# Designing a minibinder for a GNAT acetyltransferase

A phenylalanine stands out on one strand of our target, an aromatic ring with a glutamate and an arginine for neighbours. What should a binder put around it? The target is a GNAT family N-acetyltransferase from Alphaproteobacteria, and our minibinder has 66 residues. Every structure, gain, loss and tie here is computed rather than measured.

Target sequence: MPTLQELRQKVDLELAGGWRVTVAVRENDVVGFVAMKPNEAVLNELFVRPEAIGSGVGQALLAHAKAVMPAGFTLFTRSANARARRFYENAGLIVLRQAAHPRTGEPVTYYRWNAP

Starting binder: MLVELDPEEVEEFFKDSGSESSPFKKFLAATLIYMKRKGMSPEEQEKKLEQAIKEYEKNGNDPFDF

That ring is target Phe47. We compare each candidate with the baseline, the best design so far, and all changes are to the binder.

## Alanine in place of Thr31, arginine in place of Asp65, leucine in place of Phe66

Thr31 touches target Val30, Asp65 sits near the like-charged target Glu45, and Phe66 occupies a hydrophobic pocket around target Leu46, Phe87 and Tyr88. Is this candidate likely to be stickier?

No, predicted binding is about the same, and the baseline stays. Ala31 keeps its contact and Arg65 forms a salt bridge with Glu45, but Leu66 reaches less of the pocket. Gains and losses may cancel.

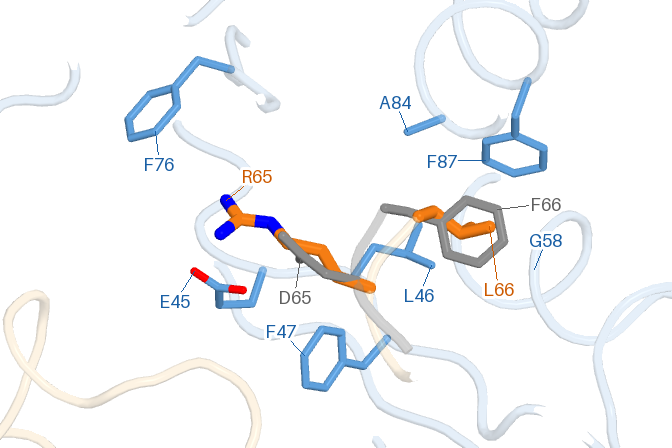
Leucine in place of Phe66 and arginine in place of Asp65 near target Glu45, Leu46 and Phe87, with old side chains gray, new ones orange and target residues blue. The close-ups each come from a single predicted structure, whose polar contacts are dashed; the text follows the consensus of the predictions, so the two can differ.

## Alanine in place of Pro23, isoleucine in place of Ala52, tyrosine in place of Asn59

Pro23, in helix 2, rests on target Glu45 and Phe47. In helix 3, Ala52 grazes target Arg49 and Asn59 meets target Pro50. Is this candidate worse at binding?

No, it is predicted to be better, and all three changes enter the baseline. Ala23 and Tyr59 keep the same partners, Ile52 lies against Arg49, and binder Lys26 and Phe27 gain contacts. Fuller packing may explain the gain, though no single change can claim it.

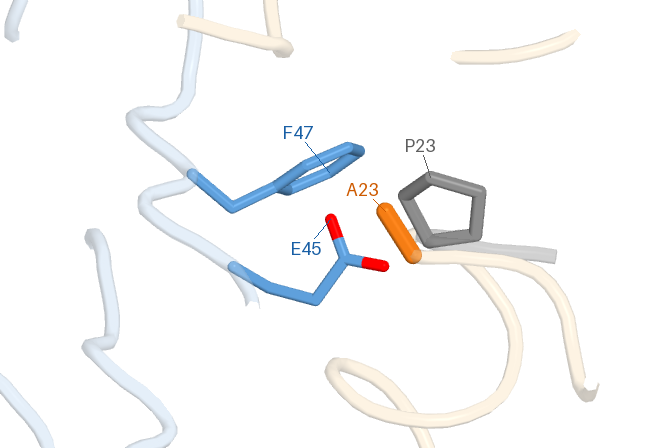
Alanine in place of Pro23, beside target Glu45 and Phe47.

## Tyrosine in place of Ala23, valine in place of Phe27, phenylalanine in place of Tyr34

Along helix 2, Ala23 meets target Glu45 and Phe47, Phe27 covers target Val30 through Phe33 plus Phe47 and Arg49, and Tyr34 lies on target valines. These changes would impair recognition: true?

True, predicted recognition suffers badly, and we keep the baseline. No reliable bound arrangement emerges, so contacts cannot tell us why.

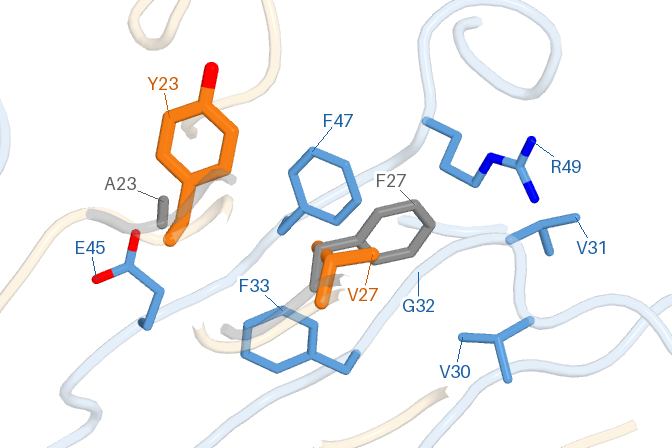
Valine in place of Phe27 and tyrosine in place of Ala23, with target Phe33, Glu45 and Phe47.

## Glycine in place of Phe27, isoleucine in place of Pro63

Phe27 spans target Phe33 and Phe47, while Pro63, in the binder's tail, makes a backbone hydrogen bond to target Arg83. Is this pair an improvement or a liability?

It is a large predicted liability and is dropped. Ile63 keeps the bond, but Gly27 hardly reaches Phe33. Glycine probably leaves a cavity and may loosen the helix.

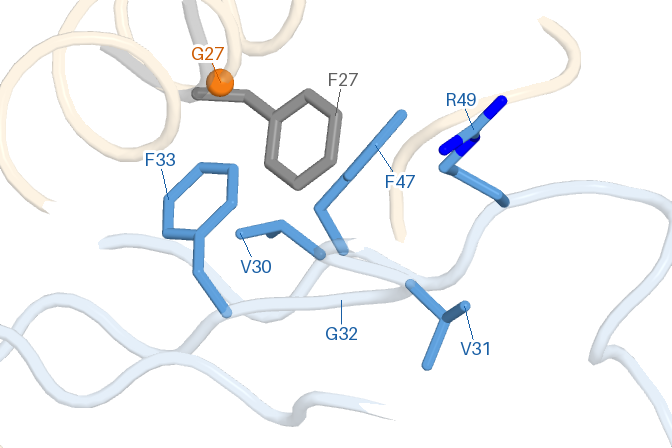
Glycine in place of Phe27, with target Phe33, Phe47 and Arg49.

## Glutamine in place of Leu2, arginine in place of Glu20, tyrosine in place of Asp65

Leu2, on the binder's strand, nestles against target Ala24, Leu61 and His64. In the loops, Glu20 pairs with target Arg103 and Asp65 touches target Phe47. Does binding weaken or strengthen?

Modelled binding weakens sharply, so the baseline holds. Tyr65 still touches Phe47, Gln2 loses Ala24 and His64 while gaining a hydrogen bond, and Arg20 only brushes Arg103. Poorer hydrophobic burial and the reversed charge could both contribute.

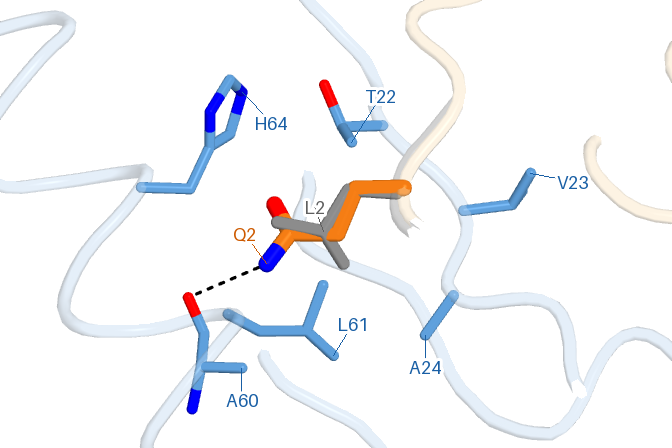
Glutamine in place of Leu2, near target Ala24, Leu61 and His64.

## Leucine in place of Glu20, phenylalanine in place of Met40

Glu20 forms a salt bridge with target Arg103, while loop residue Met40 skims target Asn28. Should we expect a stickier binder?

No, it is computed to be less sticky, and we set it aside. Phe40 remains peripheral, and Leu20 touches Arg103 without the salt bridge or backbone hydrogen bond, plausibly the source of the loss.

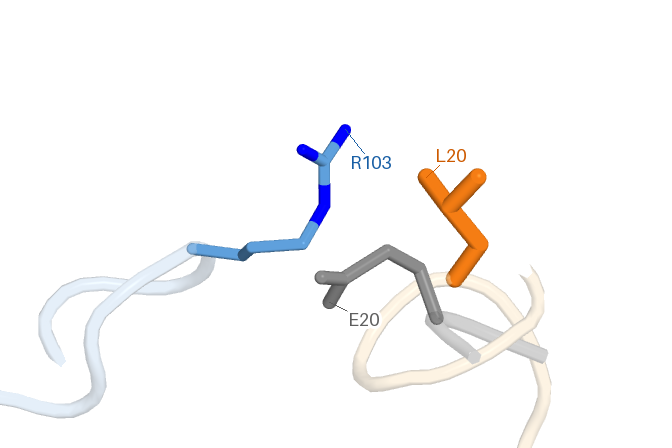
Leucine in place of Glu20, beside target Arg103.

## Alanine in place of Glu20, leucine in place of Phe27

Glu20 holds target Arg103, and Phe27 stretches across to target Val30, Val31 and Gly32. Does this candidate bind worse than the baseline?

Yes, far worse by prediction, so neither change stays. Ala20 keeps the backbone bond but has no charge to offer. Leu27 retains target Phe33, Phe47 and Arg49 but misses Val30 through Gly32, suggesting that reach matters alongside hydrophobicity.

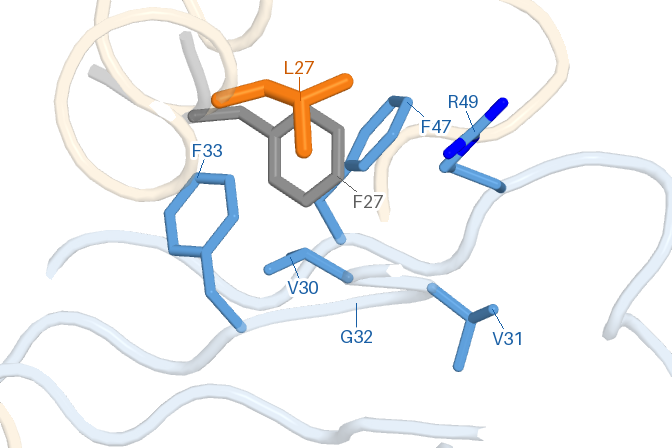
Leucine in place of Phe27, with target Val30 through Phe33.

## Alanine in place of Asp16, leucine in place of both Phe24 and Phe66

Loop residue Asp16 has no lasting partner, Phe24 in helix 2 touches target Phe47, and Phe66 fills the pocket. Do these changes help or hurt?

Neither: the predicted effect is neutral, and the baseline stands. Leu24 leaves Phe47, and Leu66 keeps only target Leu46 and Tyr88. New contacts from binder Asp62 and Phe64 may compensate.

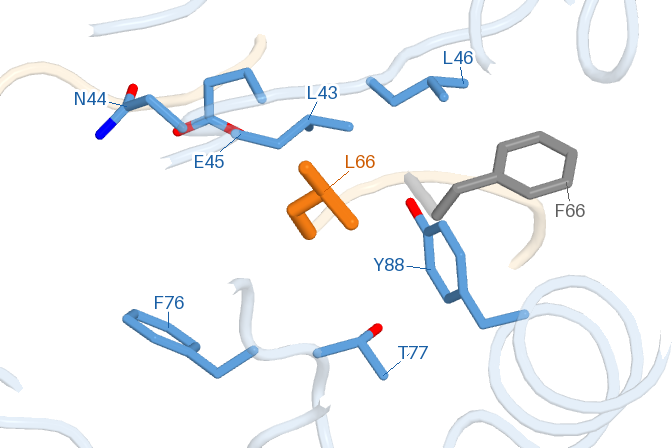
Leucine in place of Phe66 near target Leu46 and Tyr88, with the old binder overlaid on the new pose.

## Phenylalanine in place of Glu4, histidine in place of Lys26, aspartate in place of Phe66

Strand residue Glu4 pairs with target Arg20, Lys26 in helix 2 pairs with target Glu45, and Phe66 sits in the pocket. Is it true that recognition would suffer?

Yes, severely in the prediction, and the baseline remains. Phe4 and His26 still touch those partners but lose the salt bridges, while Asp66 shifts to target Phe76 and Thr77. A charged side chain probably suits the oily pocket poorly.

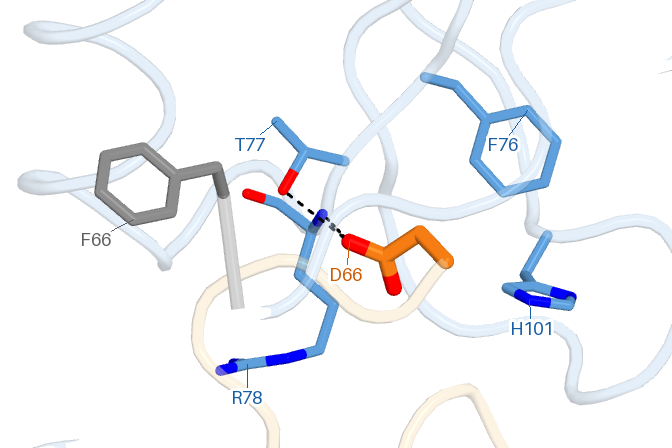
Aspartate in place of Phe66 near target Phe76 and Thr77, with the old binder overlaid on the new pose.

## Methionine in place of both Ala30 and Phe66

Ala30, in helix 2, scarcely reaches target Val21, Val23 and Phe33, while Phe66 contacts the pocket broadly. Is methionine an asset or a liability?

Neither, by computation, so we keep the baseline. Met30 settles onto Val21 and Phe33, but Met66 holds only target Leu46 and Tyr88, and other contacts slip. The extra packing may just offset the losses.

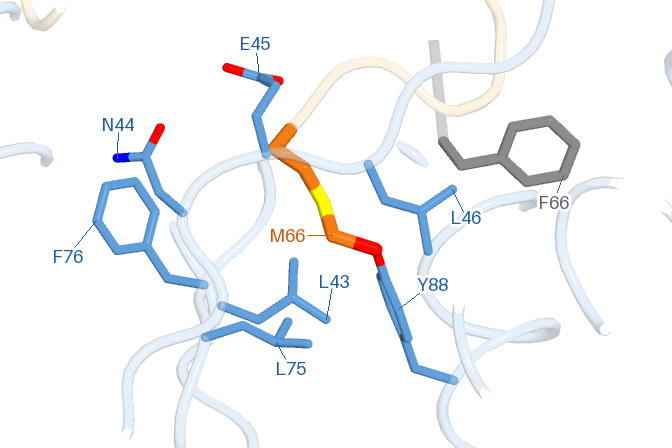
Methionine in place of Phe66 near target Leu46 and Tyr88, with the old binder overlaid on the new pose.

## Glutamine in place of Glu20, leucine in place of Phe27

Again Glu20 pairs with target Arg103, and Phe27 covers the patch around target Phe33. Is this combination likely to stick better?

No, it is predicted to stick less well and is dropped. Gln20 hydrogen-bonds to Arg103, and Leu27 again covers less. The loss is milder than with Ala20 and Leu27, suggesting that a polar side chain partly stands in for glutamate.

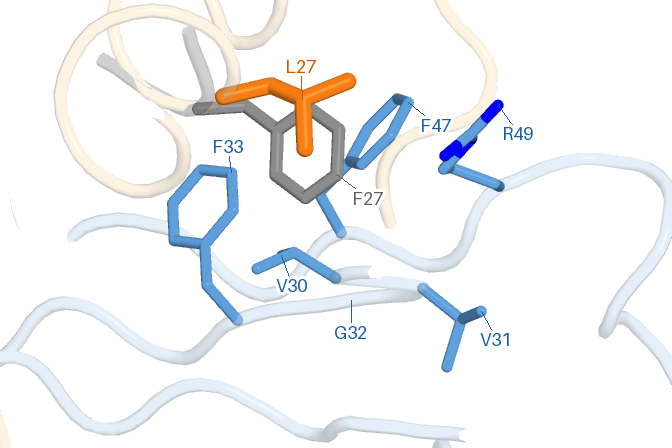
Leucine in place of Phe27, with target Phe33, Phe47 and Arg49.

## Valine in place of Phe14, leucine in place of Glu20, threonine in place of Lys26

Phe14, in helix 1, leans on target Trp19 and Val21. Glu20 and Lys26 pair with target Arg103 and Glu45, respectively. Is this candidate a poorer binder?

Yes, much poorer as modelled, and the baseline holds. Val14 and Leu20 have no lasting contacts, and Thr26 keeps only target Phe33. Lost packing and lost salt bridges probably add up.

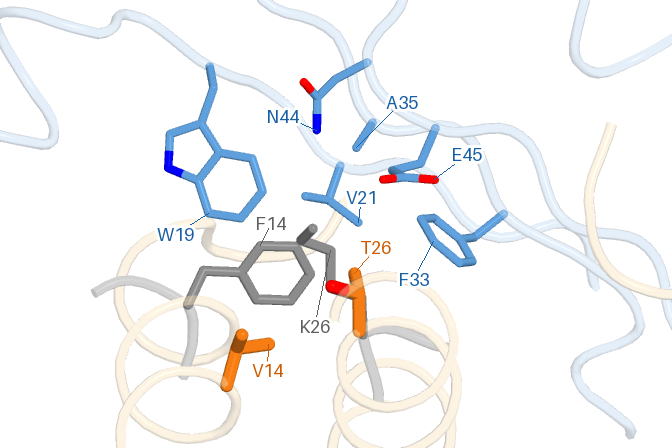
Threonine in place of Lys26 and valine in place of Phe14, with target Trp19, Phe33 and Glu45.

## Methionine in place of Phe27, lysine in place of Asp62

Phe27 lies against target Phe33 and Phe47, and tail residue Asp62 pairs with target Arg78. These changes would impair recognition: true or false?

True, predicted recognition declines, and neither is kept. Met27 preserves most of the ring's contacts, though nearby packing thins. Lys62 touches Arg78 without a salt bridge. Either change could be responsible.

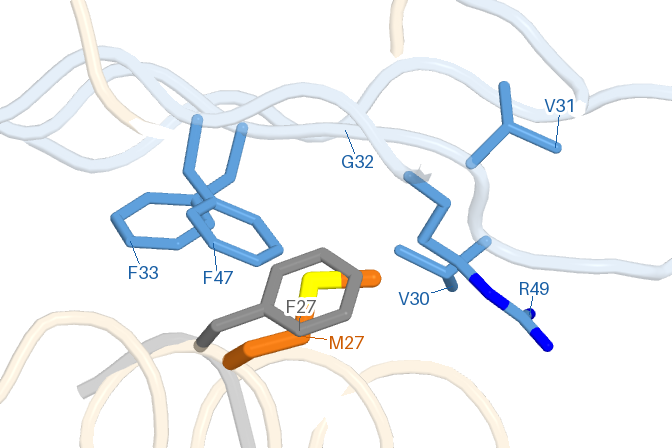
Methionine in place of Phe27, with target Val30, Phe33 and Phe47.

## Leucine in place of Phe24, glycine in place of Pro63

Phe24 touches target Phe47, and the Pro63 backbone bonds to target Arg83. Does this pair improve binding or cost us?

It improves predicted binding, and both changes join the baseline. The new residues make only glancing contact, but binder Asn61 now meets Phe47, and binder Asp62 settles against target Arg78 and Asn81. Glycine may let the tail seat better, though its effect is not isolated.

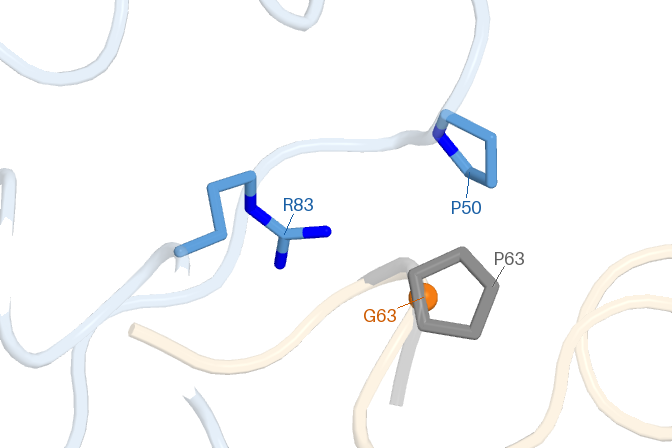
Glycine in place of Pro63, near target Pro50 and Arg83.

## Asparagine in place of Glu20, leucine in place of Phe66

In this baseline, Glu20 holds target Arg103 only through a backbone hydrogen bond, and Phe66 still fills the pocket. Does binding strengthen or weaken?

Neither: it is predicted to hold steady, and the baseline stays. Asn20 keeps that bond, with no salt bridge to lose. Leu66 touches target Leu46, Val48 and Phe87, which apparently suffices.

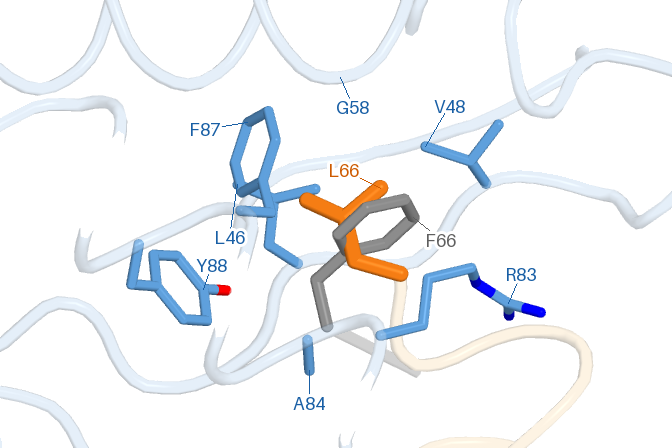
Leucine in place of Phe66, with target Leu46, Val48 and Phe87.

## Serine in place of Ala30, methionine in place of Lys38, leucine in place of Phe66

Ala30 now rests on target Phe33, Lys38 in the same helix has no lasting partner, and Phe66 occupies the pocket. Is a stickier binder likely?

No, expected binding is essentially unchanged, so the baseline stands. Ser30 keeps Phe33, Met38 stays unengaged, and Leu66 preserves most pocket contacts, which probably explains the tie.

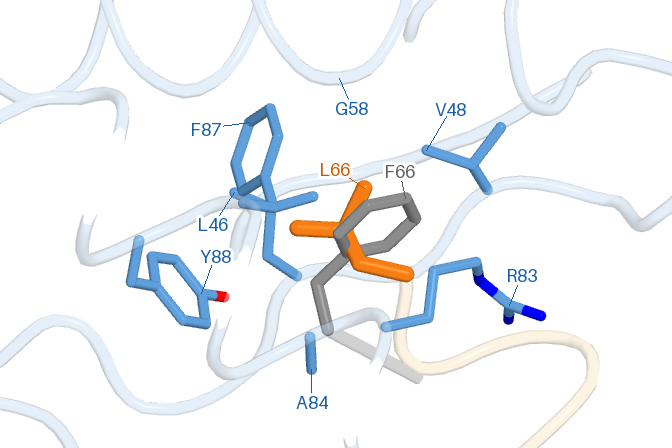
Leucine in place of Phe66, with target Leu46, Phe87 and Tyr88.

## What does this target want?

The best design carries Ala23, Leu24, Ile52, Tyr59 and Gly63. It is predicted to bind far better than the start, with a confidently modelled interface.

Final binder: MLVELDPEEVEEFFKDSGSESSALKKFLAATLIYMKRKGMSPEEQEKKLEQIIKEYEKYGNDGFDF

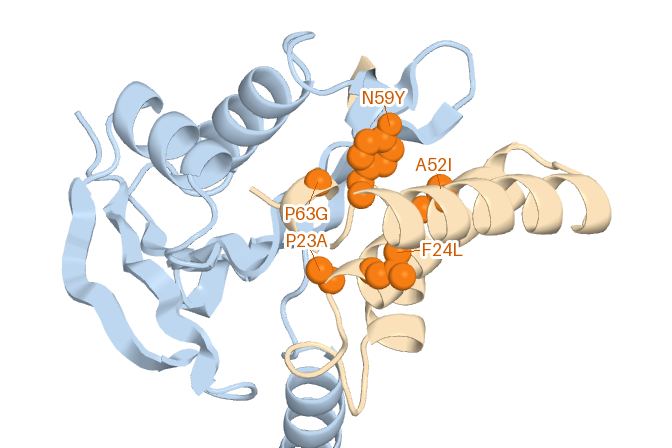
The final complex, with the target pale blue, the binder pale orange and side chains that differ from the start as orange spheres.

The predictions favor a binder whose first residues pair backbones with target Val21 through Val25, supported by hydrophobic Leu2 and Phe14. Helix 2 does best with a broad aromatic ring at position 27, against target Phe33 and Phe47, and a long, positive Lys26 facing target Glu45. Position 20 favors glutamate or, in the later baseline, polar asparagine near target Arg103.

In helix 3, the favored design sets bulky Ile52 and Tyr59 against target Arg49 and Pro50. Its tail combines acidic Asp62 at target Arg78, flexible Gly63, Phe64 over target Phe47, and a hydrophobic residue 66, where leucine and methionine appear tolerable alternatives to phenylalanine.

Because the changes come in groups, these preferences are inferences. The predictions argue against shrinking binder Phe27 or Phe14, making Leu2 polar, putting a nonpolar residue at position 20, reversing the charges that face target arginines, or offering the hydrophobic pocket an acidic side chain.